# Designing a minibinder against translation initiation factor IF-3

How does a small protein hold on to a surface that is part oily side chain and part exposed backbone? That is the problem at this site on translation initiation factor IF-3. Leucines and a methionine offer nonpolar packing, while a strand edge needs hydrogen-bond partners and charged residues line the rim.

Here is the target: MITNEQIRATEVLLTGVNGENLGVVPTKEALQMAKSLKVDLVCTSLMSSPPPCKLAGKGASKMEKNKAQQQERKASTGTKLKEIRLTSLIEEHDYDTKKRQAERILTAGNDVQLTVLVDKKKTDPAKQLVERLIRDLEHCGKQDKGIQVSGKQVIAILRAK

And here is our starting binder, 83 residues long: SYPLRYEASYGGVRAAVFREGDRYIVRLEEGGEERYEVIVSERMARRIIFDIRMAILRIAMEDRPPDVEELRELIRRTIRELQ

Predicted structure:
Amino acid sequence: MITNEQIRATEVLLTGVNGENLGVVPTKEALQMAKSLKVDLVCTSLMSSPPPCKLAGKGASKMEKNKAQQQERKASTGTKLKEIRLTSLIEEHDYDTKKRQAERILTAGNDVQLTVLVDKKKTDPAKQLVERLIRDLEHCGKQDKGIQVSGKQVIAILRAK
Amino acid sequence: SYPLRYEASYGGVRAAVFREGDRYIVRLEEGGEERYEVIVSERMARRIIFDIRMAILRIAMEDRPPDVEELRELIRRTIRELQ
């Protein structure tokens, strides 16, 4: 595994921590970004030029390995739980995109966790958004438990029908 | 041919830089639709795309969706600071 200053290529194809597509970036700039965000730059393959690299939190390689192993075991036993995150300030187009993503998860037989981030301590808009999603997804998913309101987020779980 | 060296995207928002003659165009798109465009120098375009990449990374780490108006204001602020 080649990381940070071990990367000798002059440019990298850069992906952010959460899958952001950052395109082809000079390695020096990618390292500057990693340092500023206090993450590592990890080369995922040496077979391409520019090599694909990812920003990853410190210790992320070990945690990603453990997460991948756990996901393989759960895939062999059935239903997975996927998380979809939204903010309460979401615009209609982005809402439709997140809703369709949730529909695909539920239709494929997996459960979905809806996590709405509360903006500026205003929990009511976040609750209303979760309730709207539950209604819009009732054809393919069933609410598992009550809506959880905790600190800066509102959470609900839908089970695949 | 314009390689995708000057682009960044996340959550349906895309920023890209295009060369047009001796000038550069910085464009913001949402859902594949152009929302904002400005013509700048190469030096300014390089700084803008760097600032956008950092903003996208911070937005993603804060676990919130990108907002094209936030990025538009970032571009306007970057231009003001370097004039």

The binder's first strand lies along target E20 to V24, and its first helix covers a nonpolar patch formed by target L22, M33, L37 and L55. A script picks the replacements, and we compare each candidate with the baseline, the best design so far. All the structures are computed, and every effect on binding is a model's judgment of the interface, with nothing measured.

## The strand edge and the helix face

We begin with A8I, F50N and A60L. Binder A8 rests on target L22, F50 covers target E29, Q32 and M33, and A60 touches target N18 and E20, with a backbone hydrogen bond to N18. This variant is predicted to behave as a severely compromised binder, and it has no reliable pose. Two small side chains grow while a broad nonpolar one turns polar, so crowding and lost packing are both plausible.

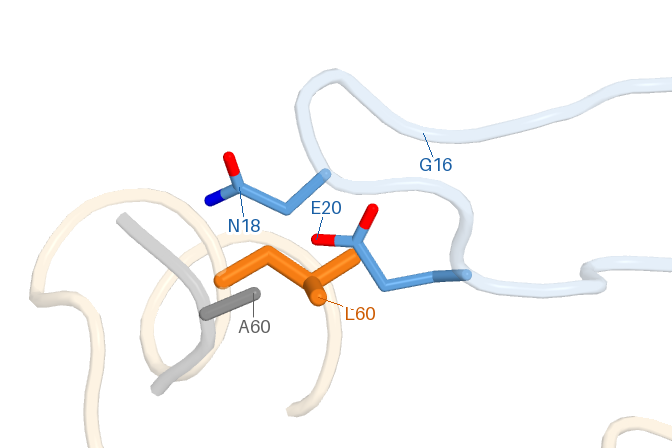
A60L laid onto the earlier pose near target G16, N18 and E20, with the old side chain gray, the new one orange and target residues blue. Only one of the repeated predictions is pictured each time, with dashes for its possible hydrogen bonds; the text follows the consensus of the predictions, so the two can differ.

Next come E7K, S9N and R53Y. Binder E7 only grazes the target strand, S9 pairs backbone to backbone with target N21, and R53 hydrogen-bonds to the backbone of target L22 while lying against L22 and M33. Following these replacements, the target is expected to be bound far worse, with no clear placement. Tyrosine may lack arginine's flexible reach, though we cannot separate it from the other changes.

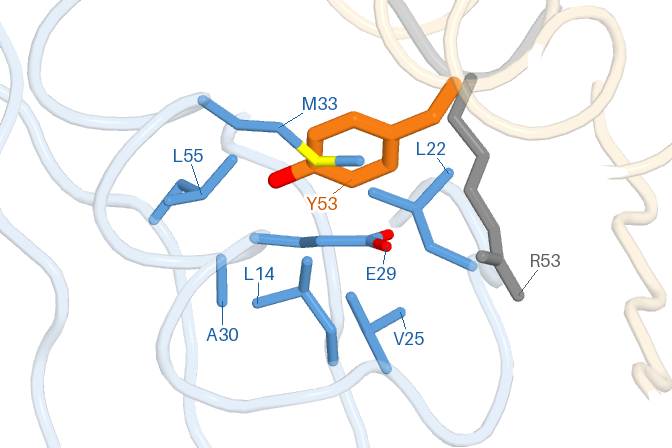
R53Y laid onto the earlier pose among target L22, V25, E29 and M33.

Now take A8E alone, at the binder alanine that meets target L22. Compared with the baseline, it is predicted to reduce affinity sharply, and the pose becomes uncertain. A larger, charged side chain probably fits poorly against leucine, especially with acidic target E20 nearby.

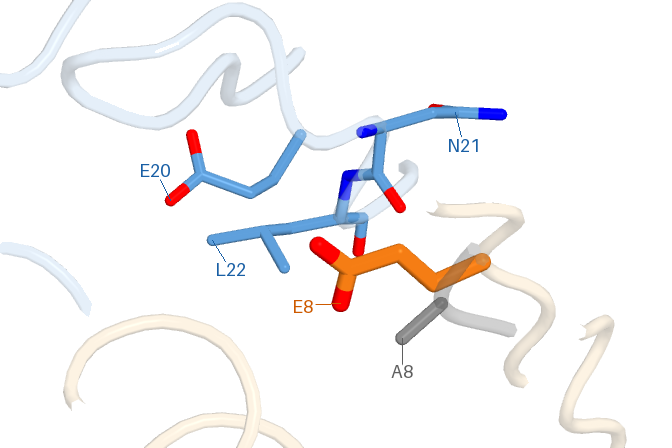
A8E laid onto the earlier pose beside target E20, N21 and L22.

The next candidate combines A60E, D63R and R64M. Binder A60 sits against target N18 and E20, while loop residues D63 and R64 make no lasting contact. Once these are in the sequence, predicted affinity is much lower, and no dependable complex emerges. Glutamate would bring bulk and like charge toward target E20, but the loop changes may contribute too.

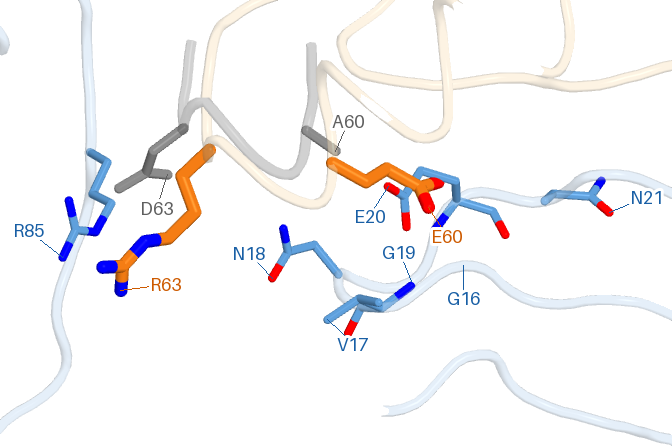
D63R and A60E laid onto the earlier pose near target V17, N18, E20 and R85.

Now we evaluate I56K, where the binder's isoleucine leans on target E20. The result is a far looser predicted binder, without a trustworthy pose. You might expect lysine to pair with glutamate. However, glutamate also has a short hydrocarbon stem, and nonpolar packing against it may be worth more than an exposed charge pair.

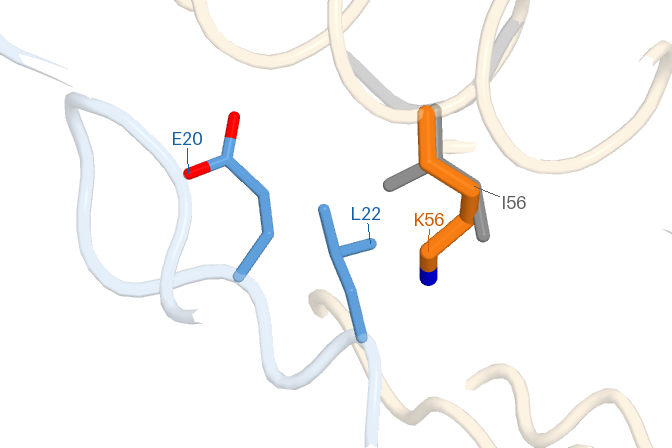
I56K laid onto the earlier pose beside target E20 and L22.

Consider S9Q, F50K and R53M. Binder S9 pairs with target N21, F50 covers target E29, Q32 and M33, and R53 bonds to the target L22 backbone. In the model, this variant behaves as a badly compromised binder and cannot be placed with confidence. Methionine cannot supply arginine's hydrogen bond and lysine has no aromatic face, so either loss could matter.

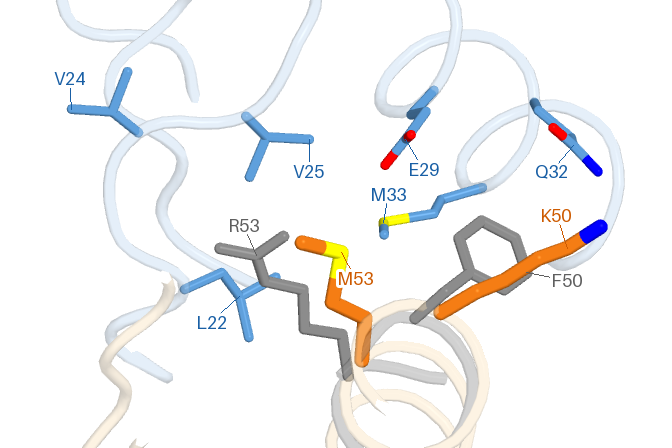
R53M and F50K laid onto the earlier pose near target L22, E29, Q32 and M33.

Then we have R5T, R53W and M54W. Binder R5 forms a salt bridge with target E11 and touches target V24, R53 lies on target L22 and M33, and M54 spans target M33 and L37. Following these replacements, the target should be bound far worse, according to the prediction. The docking is unresolved, perhaps because neighboring tryptophans overfill the patch, although neither is tested alone.

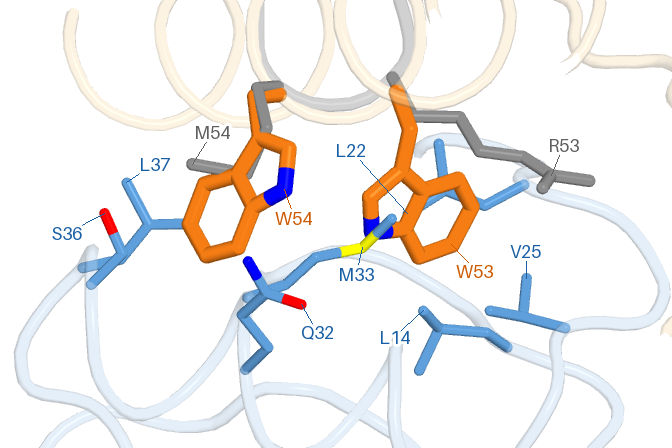
R53W and M54W laid onto the earlier pose near target L22, M33, S36 and L37.

A8I returns, now with S9A and R53H. Binder A8 and R53 both touch target L22, and S9 pairs with target N21. Compared with the baseline, the trio is predicted to reduce affinity greatly, leaving no credible pose. Alanine keeps the backbone groups needed for pairing, so the bulkier isoleucine or the shorter histidine seems a likelier cause.

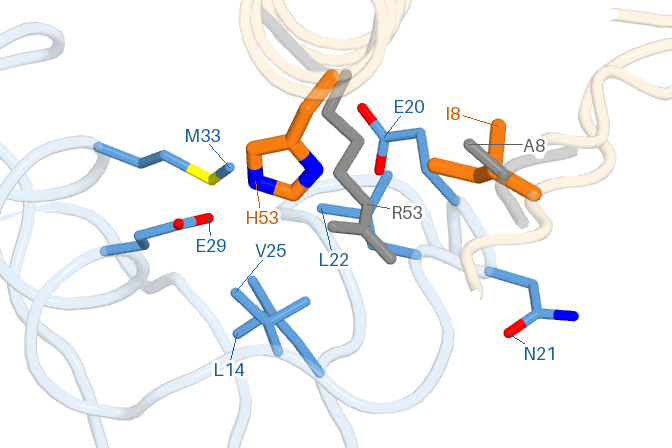
R53H and A8I laid onto the earlier pose near target N21, L22, V25 and M33.

## The loops and the rim

We turn to G11K, R53A and D63L. Binder G11 and D63 are loop residues without stable target contacts, whereas R53 meets target L22 and M33. Once these are in the sequence, computed affinity is much lower. In a shifted pose, binder A53 still touches target M33 but loses L22, hydrogen bond included. Binder K11 stays clear, and L63 just brushes target N18. Target E11 trades its salt bridge with binder R5 for a hydrogen bond with binder Y2. The lost grip on target L22 is a reasonable suspect, though not an isolated one.

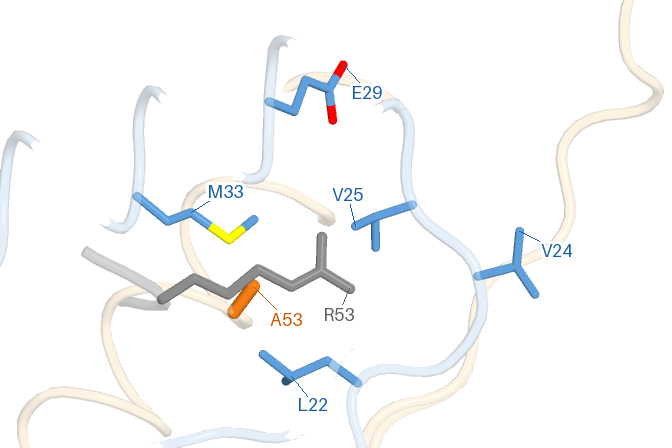
R53A with target L22, V24, V25, E29 and M33.

Next under evaluation is P66K, at a binder loop proline that does not steadily touch the target. The resulting binder is predicted to be far looser, with no settled pose. Contacts do not explain this. Proline restricts the backbone, so it may help hold the neighboring helix in position.

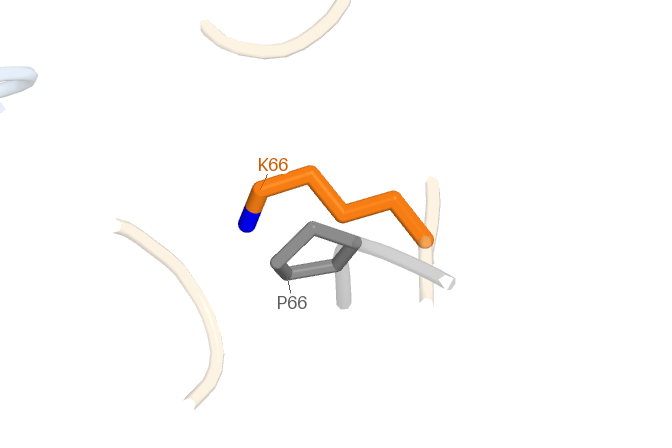
P66K laid onto the earlier pose, with no target residue close enough to draw.

Now try R5M, I56A and D63G. Binder R5 reaches target E11 and V24, I56 rests on target E20, and D63 has no regular partner. This variant is modelled as a heavily compromised binder of uncertain placement. Alanine, like lysine earlier, gives up isoleucine's branched nonpolar surface, which may matter, but a charge pair and some loop stiffness may be lost with it.

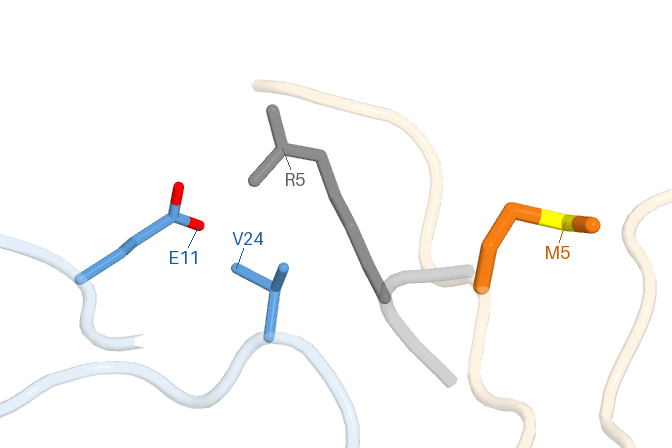
R5M laid onto the earlier pose beside target E11 and V24.

F50I changes only the binder ring that covers target E29, Q32 and M33. Following this replacement, the target is expected to be bound far worse, and no convincing pose is found. So nonpolar character alone seems insufficient. Isoleucine, like the asparagine and lysine tried here, lacks the flat face that can lie across the target helix.

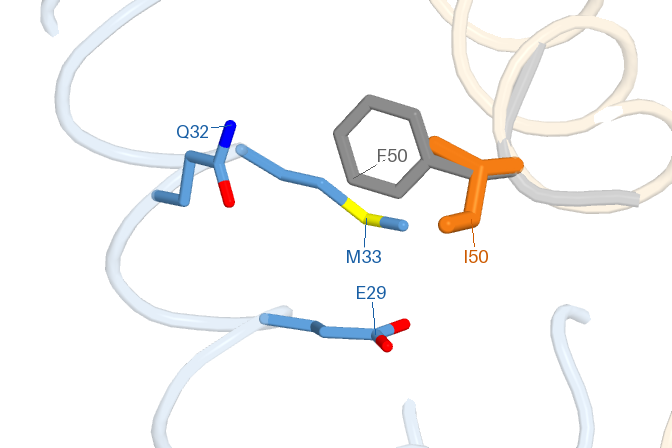
F50I laid onto the earlier pose against target E29, Q32 and M33.

Next are G31I, R53M and A60E. Binder G31 sits in a loop without steady target contact, R53 bonds to the target L22 backbone, and A60 meets target N18 and E20. Compared with the baseline, they are predicted to reduce affinity steeply, with the complex poorly defined. The earlier concerns about R53M and A60E apply, and replacing a loop glycine could also strain the fold.

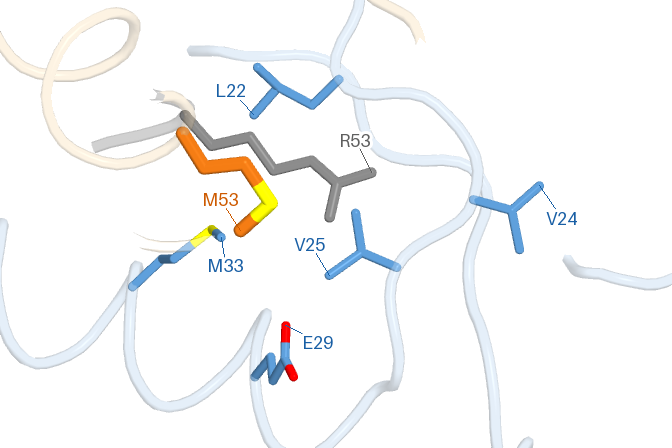
R53M laid onto the earlier pose near target L22, V25, E29 and M33.

## Around the first strand and the end of the helix

Y10H replaces the binder tyrosine that lies against target E20. Once it is in the sequence, predicted affinity is lower. Histidine still touches E20, and as the pose shifts, binder R53 gains a hydrogen bond to the target V24 backbone. That bond evidently does not compensate, perhaps because histidine cannot reproduce the fit of tyrosine's ring and hydroxyl together.

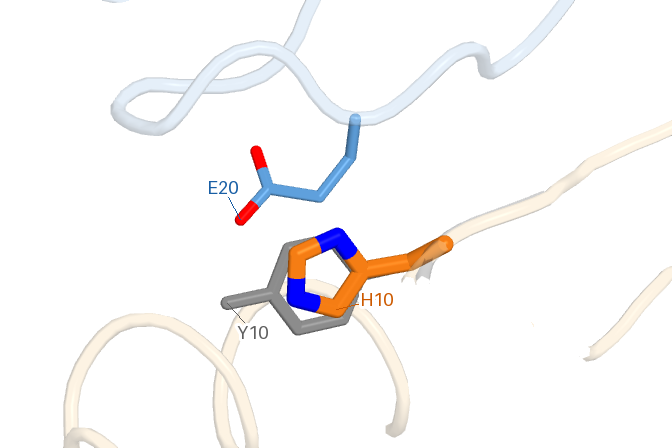
Y10H beside target E20, with the old binder laid onto the new pose.

Now we evaluate Y2P, near the binder's N-terminus, where tyrosine makes no persistent target contact. The result is a tighter predicted binder, and it becomes the baseline. Proline makes no steady contact either, but the pose moves: binder R53 bonds to the target V24 backbone, and binder R5 loses its salt bridge with target E11. That same new bond accompanied Y10H, so it is hardly a sufficient explanation. Proline may instead stiffen the lead-in to the strand.

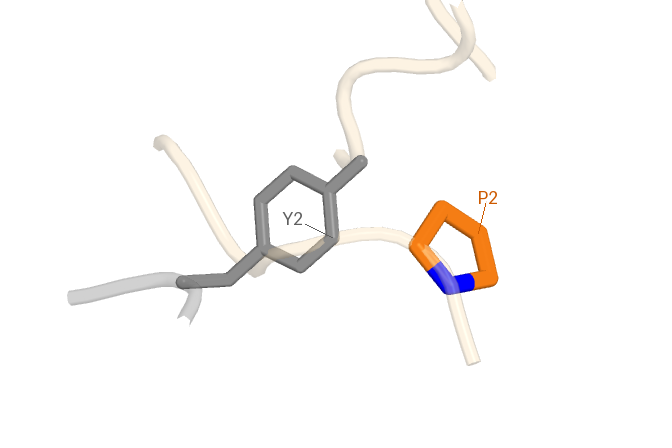
Y2P with the old binder laid onto the new pose and no target residue close enough to draw.

On this baseline we try R58K, where the binder's arginine only skims target S36 and L37. The variant behaves, by prediction, as a roughly equivalent binder. Lysine settles against target L37 in a shifted pose. Both side chains are long and positive, which probably makes them interchangeable at this edge. The baseline keeps R58.

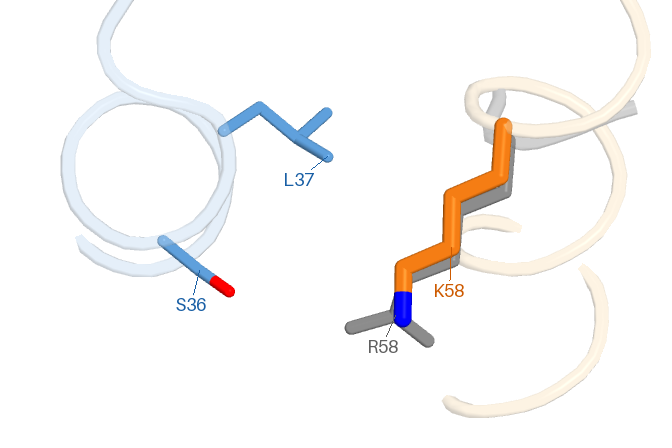
R58K beside target S36 and L37.

Then come A60G, E73A and E81A. Binder A60 touches target N18 and E20 and bonds to N18 through its backbone, while E73 and E81, on the second helix, have no steady target partners. Following these replacements, the target is predicted to be bound better, and all three join the baseline. Glycine keeps the N18 bond but gives up the packing, and the new alanines remain out of contact. The pose shifts, and binder R53 releases the target V24 backbone. Glycine may allow a closer approach, consistent with the poor showing of candidates carrying leucine or glutamate here. Yet removing negative charges could also help near this acidic rim, so the credit stays shared.

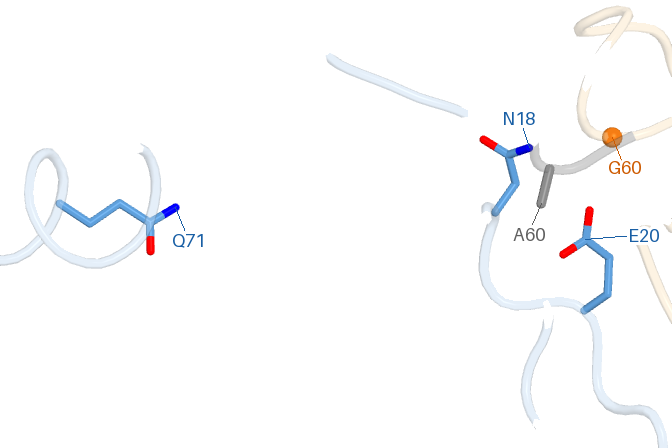
A60G with target N18, E20 and Q71.

Y10F removes just the hydroxyl from the binder ring that rests on target E20. Compared with the baseline, it is predicted to reduce affinity drastically, and the pose is no longer reliable. Together with Y10H, this suggests that the hydroxyl matters, although tyrosine's modelled contact is only packing and does not show why.

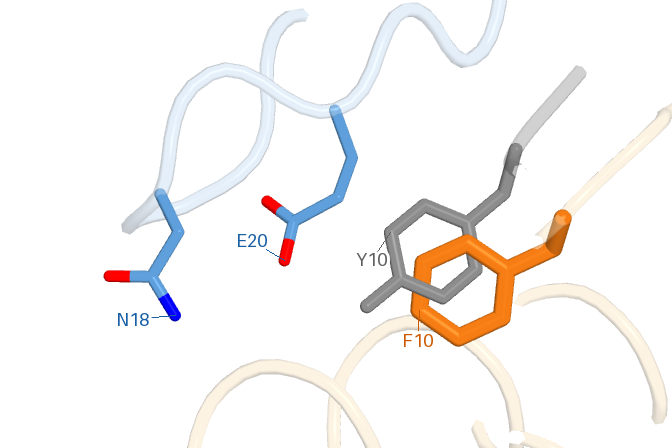
Y10F with target N18 and E20.

## The interface as a whole

The best design carries Y2P, A60G, E73A and E81A. It is predicted to bind far better than the start, with a confidently modelled interface.

Its sequence is: SPPLRYEASYGGVRAAVFREGDRYIVRLEEGGEERYEVIVSERMARRIIFDIRMAILRIGMEDRPPDVEELRALIRRTIRALQ

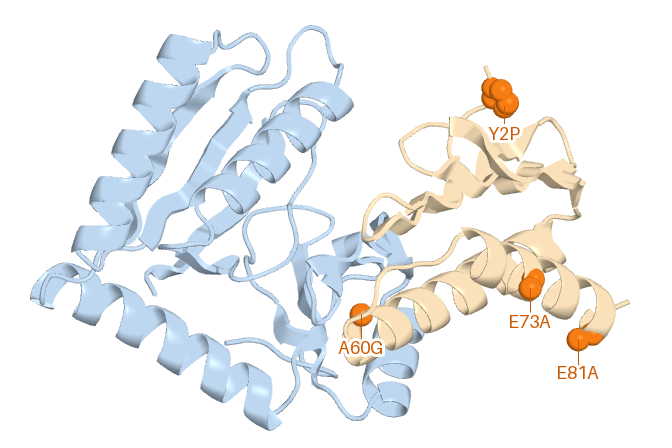
The final complex, with the target pale blue, the binder pale orange and side chains that differ from the start as orange spheres.

So what does this target want? Along the binder's strand, the predictions favor a small, uncharged residue at position 8 against target L22, backbone pairing from position 9 to target N21, and tyrosine at position 10 against target E20.

On the binder's helix, they favor aromatic F50 over target E29, Q32 and M33, and nonpolar I56 against target E20. R53 bonds to the target L22 backbone and lies on target L22, V25 and M33. Every candidate replacing it fares poorly, though always with other changes. Binder M54, L57 and M61 cover the nonpolar patch, with L57 reaching target G16, E20, L22, M33, L37 and L55, but none is tested alone. Position 60 appears to suit a very small residue whose backbone can bond to target N18.

The predictions argue against charge at binder positions 8 and 56, against losing the ring at 50 or the tyrosine at 10, and more tentatively against bulk at 60. They tolerate lysine at 58, and the best design does without the salt bridge to target E11. Away from the contact surface, they favor proline at binder positions 2 and 66, which suggests that holding the interface in shape matters alongside the contacts themselves.